Designing a minibinder against a DUF4254 protein

A binder for this site on the DUF4254 domain-containing protein from Nocardia macrotermitis faces a mixed chemical problem. The largely helical surface sets nonpolar side chains among hydroxyls, amides and charges of both signs. Covering nonpolar surface is generally favorable, but stripping water from a polar group carries a cost unless the binder supplies a new partner.

The target sequence: MTASQLPSKVLLVQACTGTATPNHPILLACRELTRLHQSRLDCSIANIPVIDSVRRNTVREVDRWVSASGTQTPTAPFLHTETLGTVIDRIAEYSVAAQASLTQDVRELHRHYLWQRMSELAVAYEDLASEIQVGRRRVPELADLRLNPCPPIIRQATT

The starting minibinder, 94 residues long: SEFLEEFERKAAKLKRLVAEYIAVDPDDKEKREELKREIYSILQEMAIEAYEYIYSNGGGGGSDPPDSSEFSFVINLFLPDFIRAVARYLRARQ

Every structure and outcome here comes from a computational prediction, and none from a laboratory measurement. Each trial makes substitutions in the best design so far and is compared with it.

1. The substitutions are Gln44Met and Ala87Ser. In the binder's second helix, Gln44 lies against target Val13, Trp115 and Met118 and hydrogen-bonds to target Ser95; in the third helix, Ala87 touches target Leu102. Given both changes, the binder is predicted to bind better, and they carry forward. Met44 gives up the hydrogen bonding but keeps those neighbors and adds target Gln99, while Ser87 hydrogen-bonds to the target's Leu102 backbone. Methionine plausibly suits its largely nonpolar surroundings, though either substitution could supply the gain.

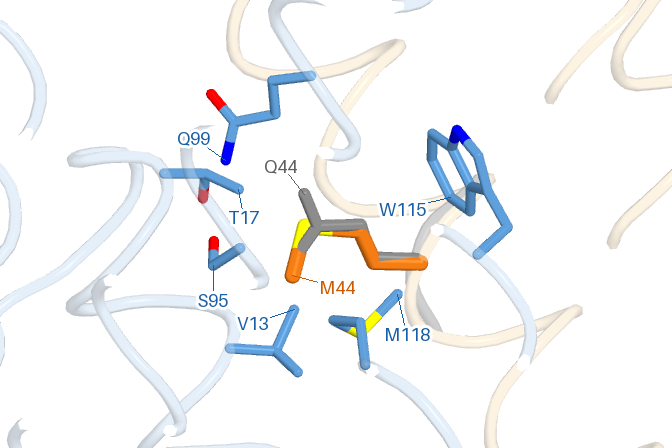
Gln44Met, with the old side chain gray, the new one orange, and target residues including Val13, Ser95, Trp115 and Met118 blue. Dashes in these pictures mark polar contacts in a single prediction; only those that persist from model to model count as bonds in the text.

2. Leu43Asn replaces a second-helix leucine that rests on target Leu102 and Trp115. The variant's predicted affinity sinks below that of the best design so far, so Leu43 stays. Asn43 touches only the tryptophan. The likely trouble is a polar amide placed against nonpolar surface, with no target hydrogen bond to repay the loss of water.

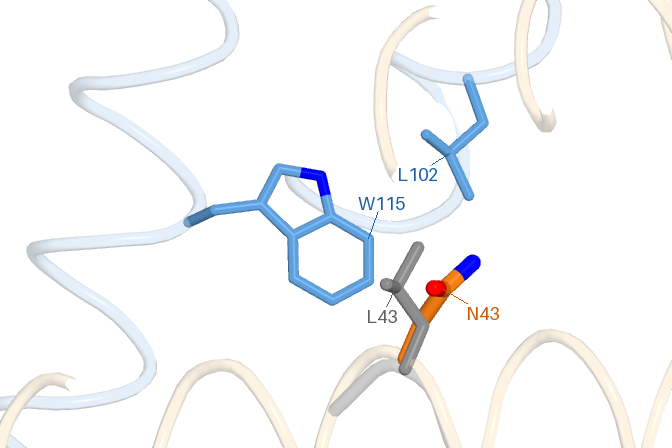
Leu43Asn beside target Leu102 and Trp115.

3. Arg91Met alters the third helix, where Arg91 touches target Leu102, Thr103 and Asp105, forms a salt bridge with Asp105, and sits near the like-charged target Arg111. The predicted interface is about as good as that of the best design so far, and the change is not kept. Met91 lies against target Thr103 and Gln104. Losing the salt bridge may cost little because water competes for such pairs, or because a repulsion disappears with it.

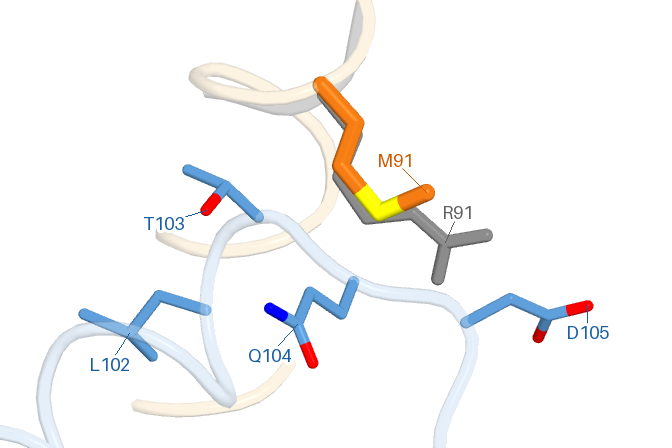
Arg91Met beside target Leu102, Thr103, Gln104 and Asp105.

4. Arg91Gln puts a neutral amide in place of the same arginine, the partner of target Asp105. With this substitution the binder is expected to bind no differently, so Arg91 remains. Gln91 touches target Thr103 and hydrogen-bonds to the target backbone at Leu102 and Gln104. The position appears to accept quite different chemistries.

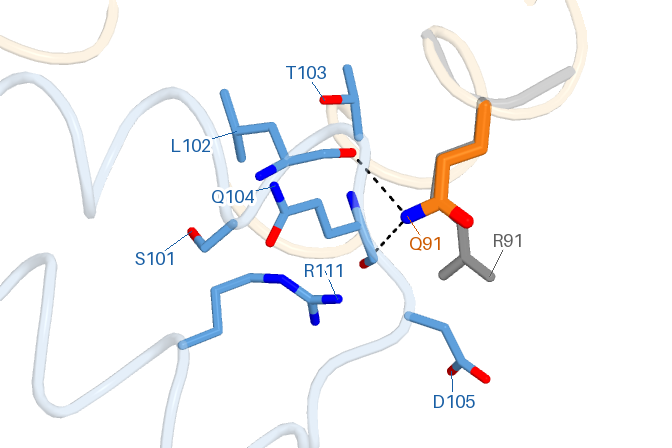
Arg91Gln beside target Leu102, Thr103, Gln104, Asp105 and Arg111.

5. Tyr55Trp and Arg91Ile come together. Tyr55, in the second helix, has no lasting target contact at this stage, while Arg91 holds its salt bridge to target Asp105. Computed affinity stays about level, and neither substitution is kept. Trp55 also finds no stable partner, and Ile91 touches only target Thr103. Every residue tried at binder position 91 reaches that threonine, which suggests that modest contact is enough here.

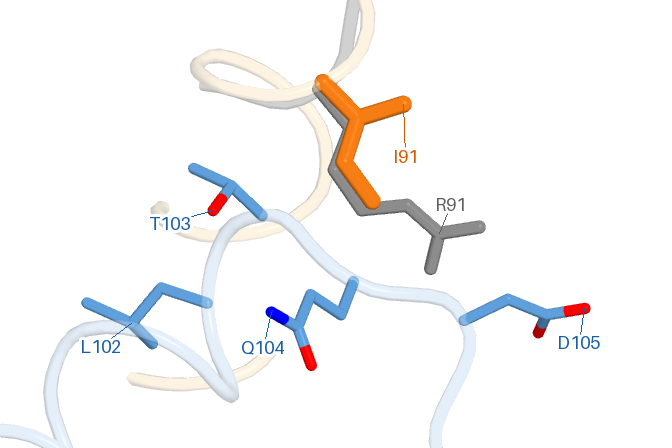
Arg91Ile beside target Leu102, Thr103, Gln104 and Asp105.

6. Ser56Asn and Ile83Phe change a second-helix serine with no regular target contact and a third-helix isoleucine lying on target Arg111 and Trp115. The modelled interface is about equal to that of the best design so far, which stands. Asn56 stays out of contact, and Phe83 meets target Leu102, His112 and Trp115. Binder Phe71 and Ser72 gain contacts, but binder Leu43 loses target Leu102 and the Arg91 salt bridge breaks. These gains and losses may cancel.

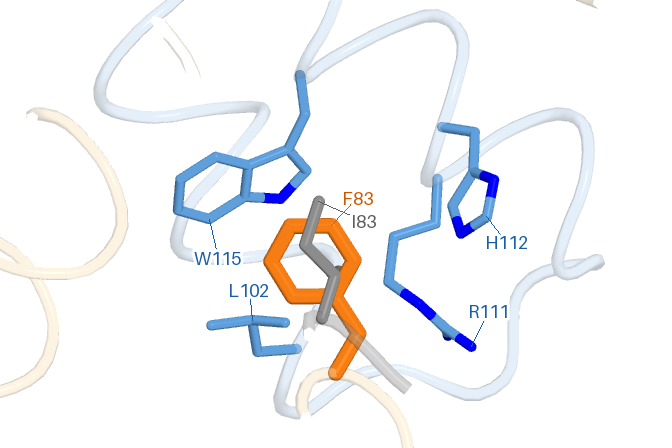
Ile83Phe beside target Leu102, Arg111, His112 and Trp115.

7. Tyr51His replaces a second-helix tyrosine that touches target Ser119 and Glu120 and hydrogen-bonds to the latter. Given histidine, the binder is predicted to bind much as before, so Tyr51 stays. His51 loses the hydrogen bond but keeps both neighbors and adds target Val123. A ring covering this surface may matter more than the particular bond.

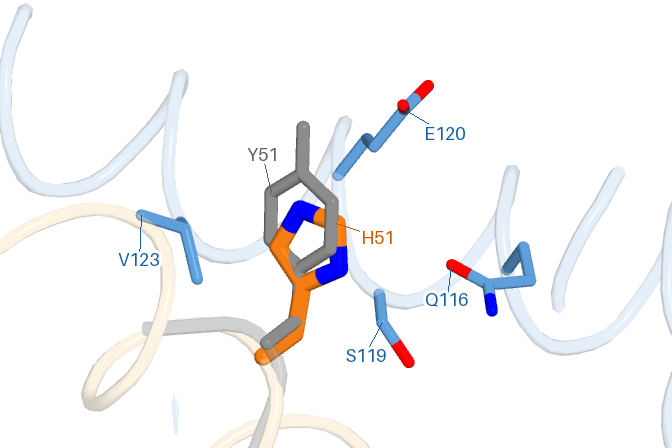
Tyr51His beside target Gln116, Ser119, Glu120 and Val123.

8. Arg37Lys exchanges one positive side chain for another in the second helix, where Arg37 leans on target Thr17 and Gly18. Predicted affinity holds level, and the substitution is dropped. Lys37 loses those contacts and sits near the positive target Arg31. That neither change registers suggests this edge of the interface contributes little.

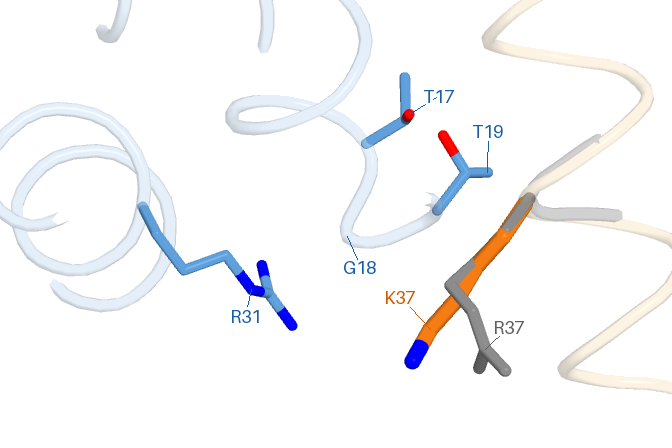
Arg37Lys near target Thr17, Gly18, Thr19 and Arg31.

9. Ser41Asp adds a charge to the second helix, where Ser41 touches target Thr17 and Thr19. The computed interface is on a par with that of the best design so far, so Ser41 remains. Asp41 keeps both contacts and hydrogen-bonds to target Thr17, while binder Tyr51 loses its bond to target Glu120. The new hydrogen bond may only just repay the cost of partly covering a carboxylate.

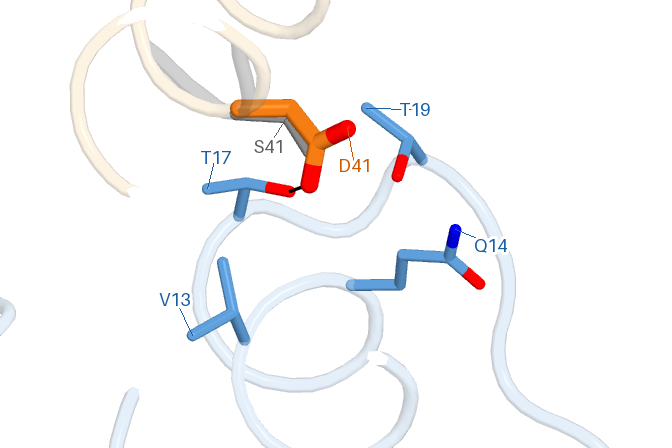
Ser41Asp beside target Val13, Gln14, Thr17 and Thr19.

10. Tyr40Ile replaces a second-helix ring that rests on target Gln99 and Leu102. With isoleucine the binder is expected to bind better, and the substitution carries forward. Ile40 touches the same residues, so its own contacts do not explain the gain. Farther along the binder helix, Ile48 gains target Val13, Glu52 settles against target Lys9, and Tyr55 takes over target Glu120 from Tyr51. A more compact side chain may let the whole helix seat better.

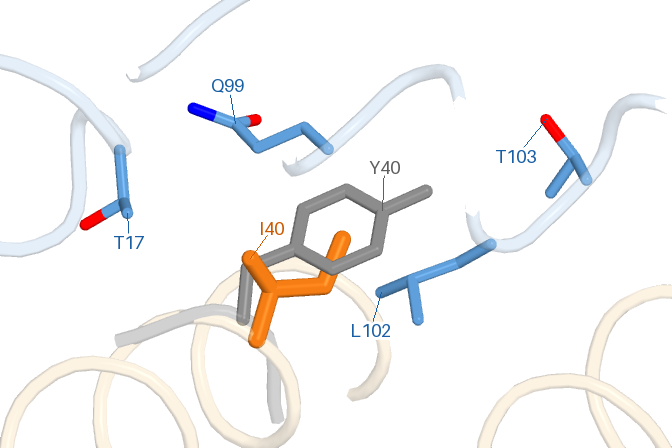
Tyr40Ile beside target Thr17, Gln99, Leu102 and Thr103.

11. Ala47Tyr enlarges a second-helix residue that sits on target Trp115. The variant's modelled affinity falls below that of the best design so far, and it is set aside. Tyr47 touches target His112, Trp115 and Gln116 and hydrogen-bonds to His112. However, binder Tyr55 loses target Glu120, and binder Glu52 no longer lies against target Lys9. The bulky ring may wedge the helix out of position, so new local contacts need not mean a better interface.

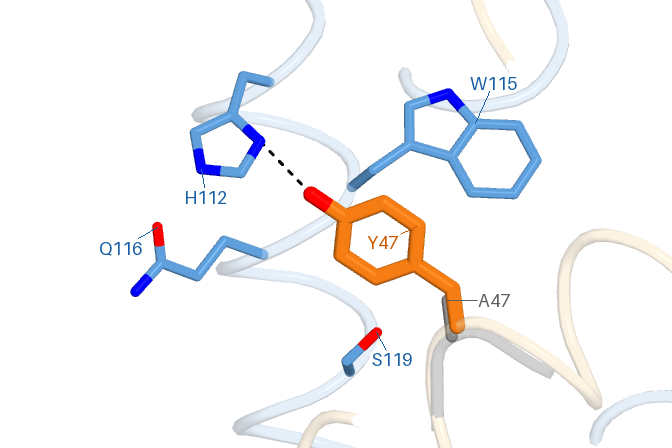
Ala47Tyr beside target His112, Trp115, Gln116 and Ser119.

12. Glu52Asp shortens a second-helix acid that touches target Val123 and forms a salt bridge with target Lys9, close to the negative target Glu126. The predicted interface is better than that of the best design so far, and Asp52 is kept. It retains the salt bridge, remains near Glu126 and loses Val123. The contacts leave the gain unexplained, although a shorter side chain may give up less freedom when it pairs with the lysine.

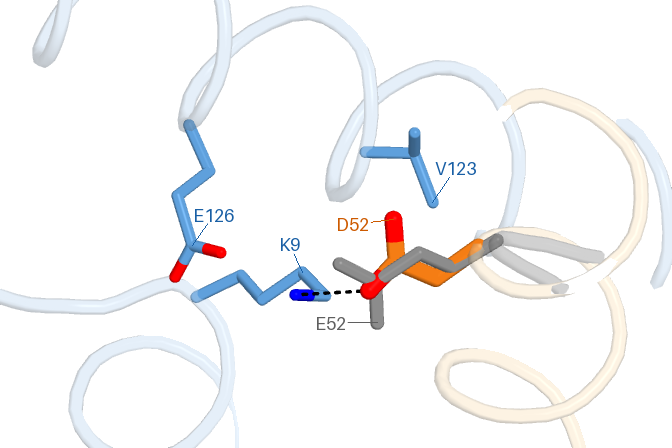
Glu52Asp beside target Lys9, Val123 and Glu126.

13. Ile48Val and Ser72Ala each trim a side chain. Ile48, in the second helix, nestles among target Lys9, Val13, Met118, Ser119 and Ala122, whereas Ser72, in the third, has no persistent contact. Given this pair, the binder is predicted to bind worse, and both are discarded. Val48 no longer reaches target Val13 or Met118, and Ala72 remains out of contact. An underfilled nonpolar hollow is the likelier cause, though the substitutions are not tested separately.

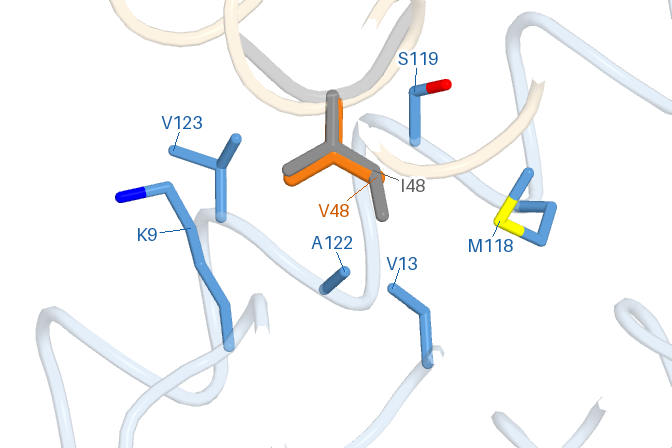
Ile48Val among target Lys9, Val13, Met118, Ser119 and Ala122.

14. Glu38Gly and Glu45Ala remove acids from the second helix. Glu38 only grazes target Thr19, while Glu45 touches target Val10 and hydrogen-bonds to target Gln14. Computed affinity stays about where it is, and neither change is kept. Neither new residue holds a target contact, and binder Ser41 loses the hydrogen bonds it now makes to target Thr17 and Thr19. These polar contacts may be worth little more than the bonds to water that replace them.

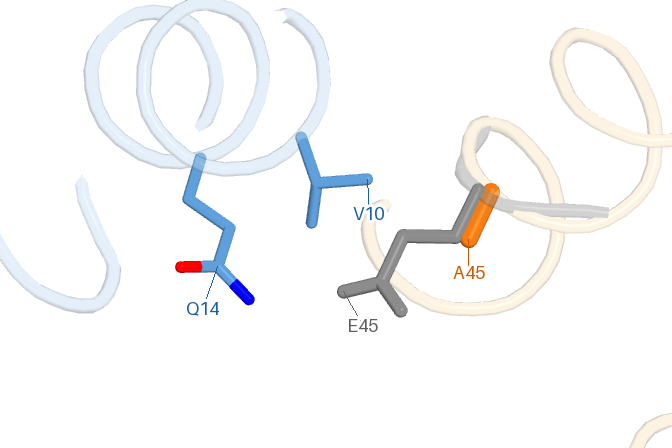
Glu45Ala beside target Val10 and Gln14.

15. Ile40Met and Tyr51Leu act on the second helix, where Ile40 touches target Gln99 and Leu102, and Tyr51 now touches target Gln116 and Ser119. The modelled interface is worse than that of the best design so far, so both are dropped. Met40 keeps the same neighbors, Leu51 meets target Ser119, Glu120 and Val123, and binder Tyr55 loses contact with Glu120. Methionine may be too flexible, or leucine may suit this polar patch less well than tyrosine or histidine; the trial cannot separate the two.

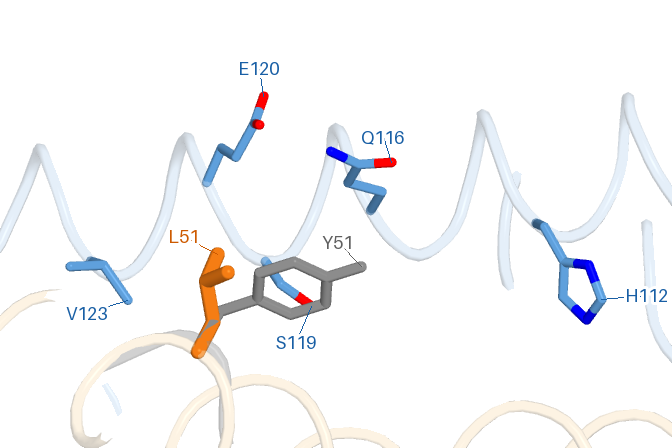
Tyr51Leu beside target Gln116, Ser119, Glu120 and Val123.

16. Ser41Asn and Ala47Val slightly enlarge two second-helix residues. Ser41 hydrogen-bonds to target Thr17 and Thr19, and Ala47 sits on target Trp115. With both substitutions the binder is predicted to bind better, and they carry forward. Asn41 keeps those hydrogen bonds and also reaches target Gln14, while Val47 stays on the tryptophan. Binder Leu43, Asp52 and Pro80 gain contact with target Leu102, Val123 and His112, respectively, though binder Ile48 loses target Val13. Valine may fill space that tyrosine overfills, and asparagine extends its reach without adding charge, but neither can be credited alone.

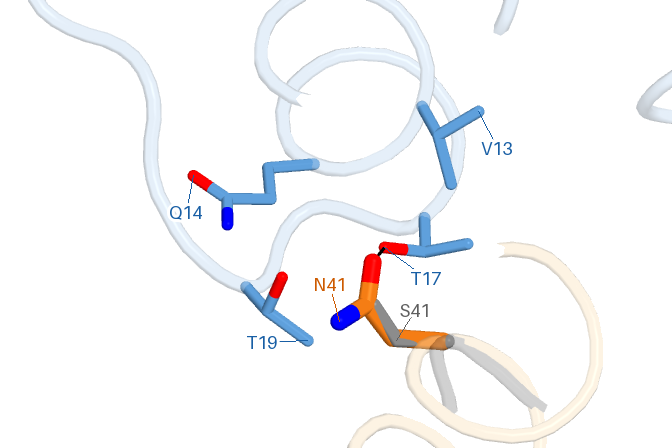
Ser41Asn beside target Val13, Gln14, Thr17 and Thr19.

17. Glu49Arg reverses the charge of a second-helix residue that just brushes target Val10. Predicted affinity stays level with that of the best design so far, and Glu49 remains. Arg49 finds no lasting partner, and a few nearby contacts lapse. The position probably faces mostly solvent, where either charge is acceptable.

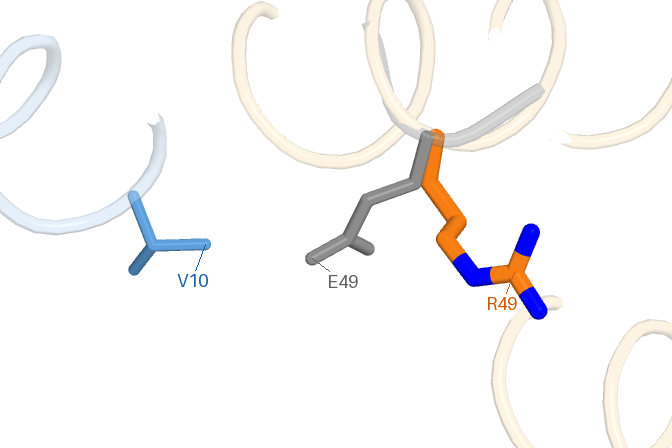
Glu49Arg near target Val10.

The best design overall comes from trial 16 and carries Tyr40Ile, Ser41Asn, Gln44Met, Ala47Val, Glu52Asp and Ala87Ser. It is predicted to bind far better than the starting design, and its interface is modelled with confidence.

The final sequence: SEFLEEFERKAAKLKRLVAEYIAVDPDDKEKREELKREIINILMEMVIEAYDYIYSNGGGGGSDPPDSSEFSFVINLFLPDFIRAVSRYLRARQ

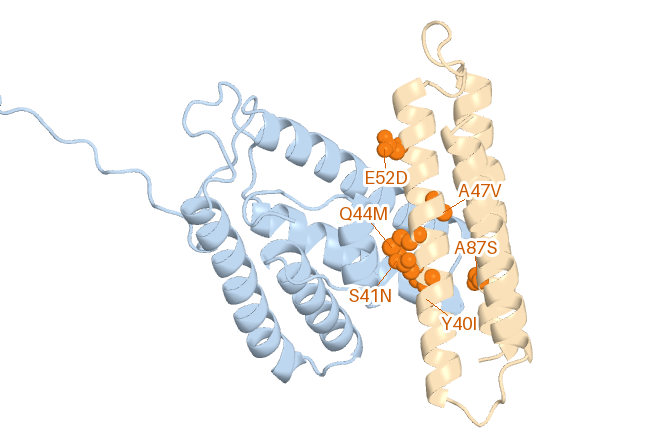
The final complex, with the target pale blue, the binder pale orange, and side chains that differ from the start as orange spheres.

The predictions favor a binder whose second helix lays well-fitted nonpolar side chains across target Val13, Leu102, Trp115, Met118 and Ala122. In the best design these are Ile40, Leu43, Met44, Val47 and Ile48, supported by Ile83 from the third helix. Around them, the favored design has a short acid at binder position 52 for target Lys9, a neutral hydrogen-bonding residue at 41 for target Thr17 and Thr19, and a serine at 87 for the target's Leu102 backbone. The evidence for positions 41, 44, 48 and 87, and for valine at 47, rests on paired substitutions.

Binder positions 37, 38, 45, 49 and 91 appear tolerant of the changes tried, and position 51 accepts tyrosine or histidine. The predictions disfavor a polar amide at 43, a large ring at 40 or 47, the combination of Met40 with Leu51, and probably a shorter side chain at 48. On this surface they favor a good fit in the nonpolar center over additional polar contacts at the rim.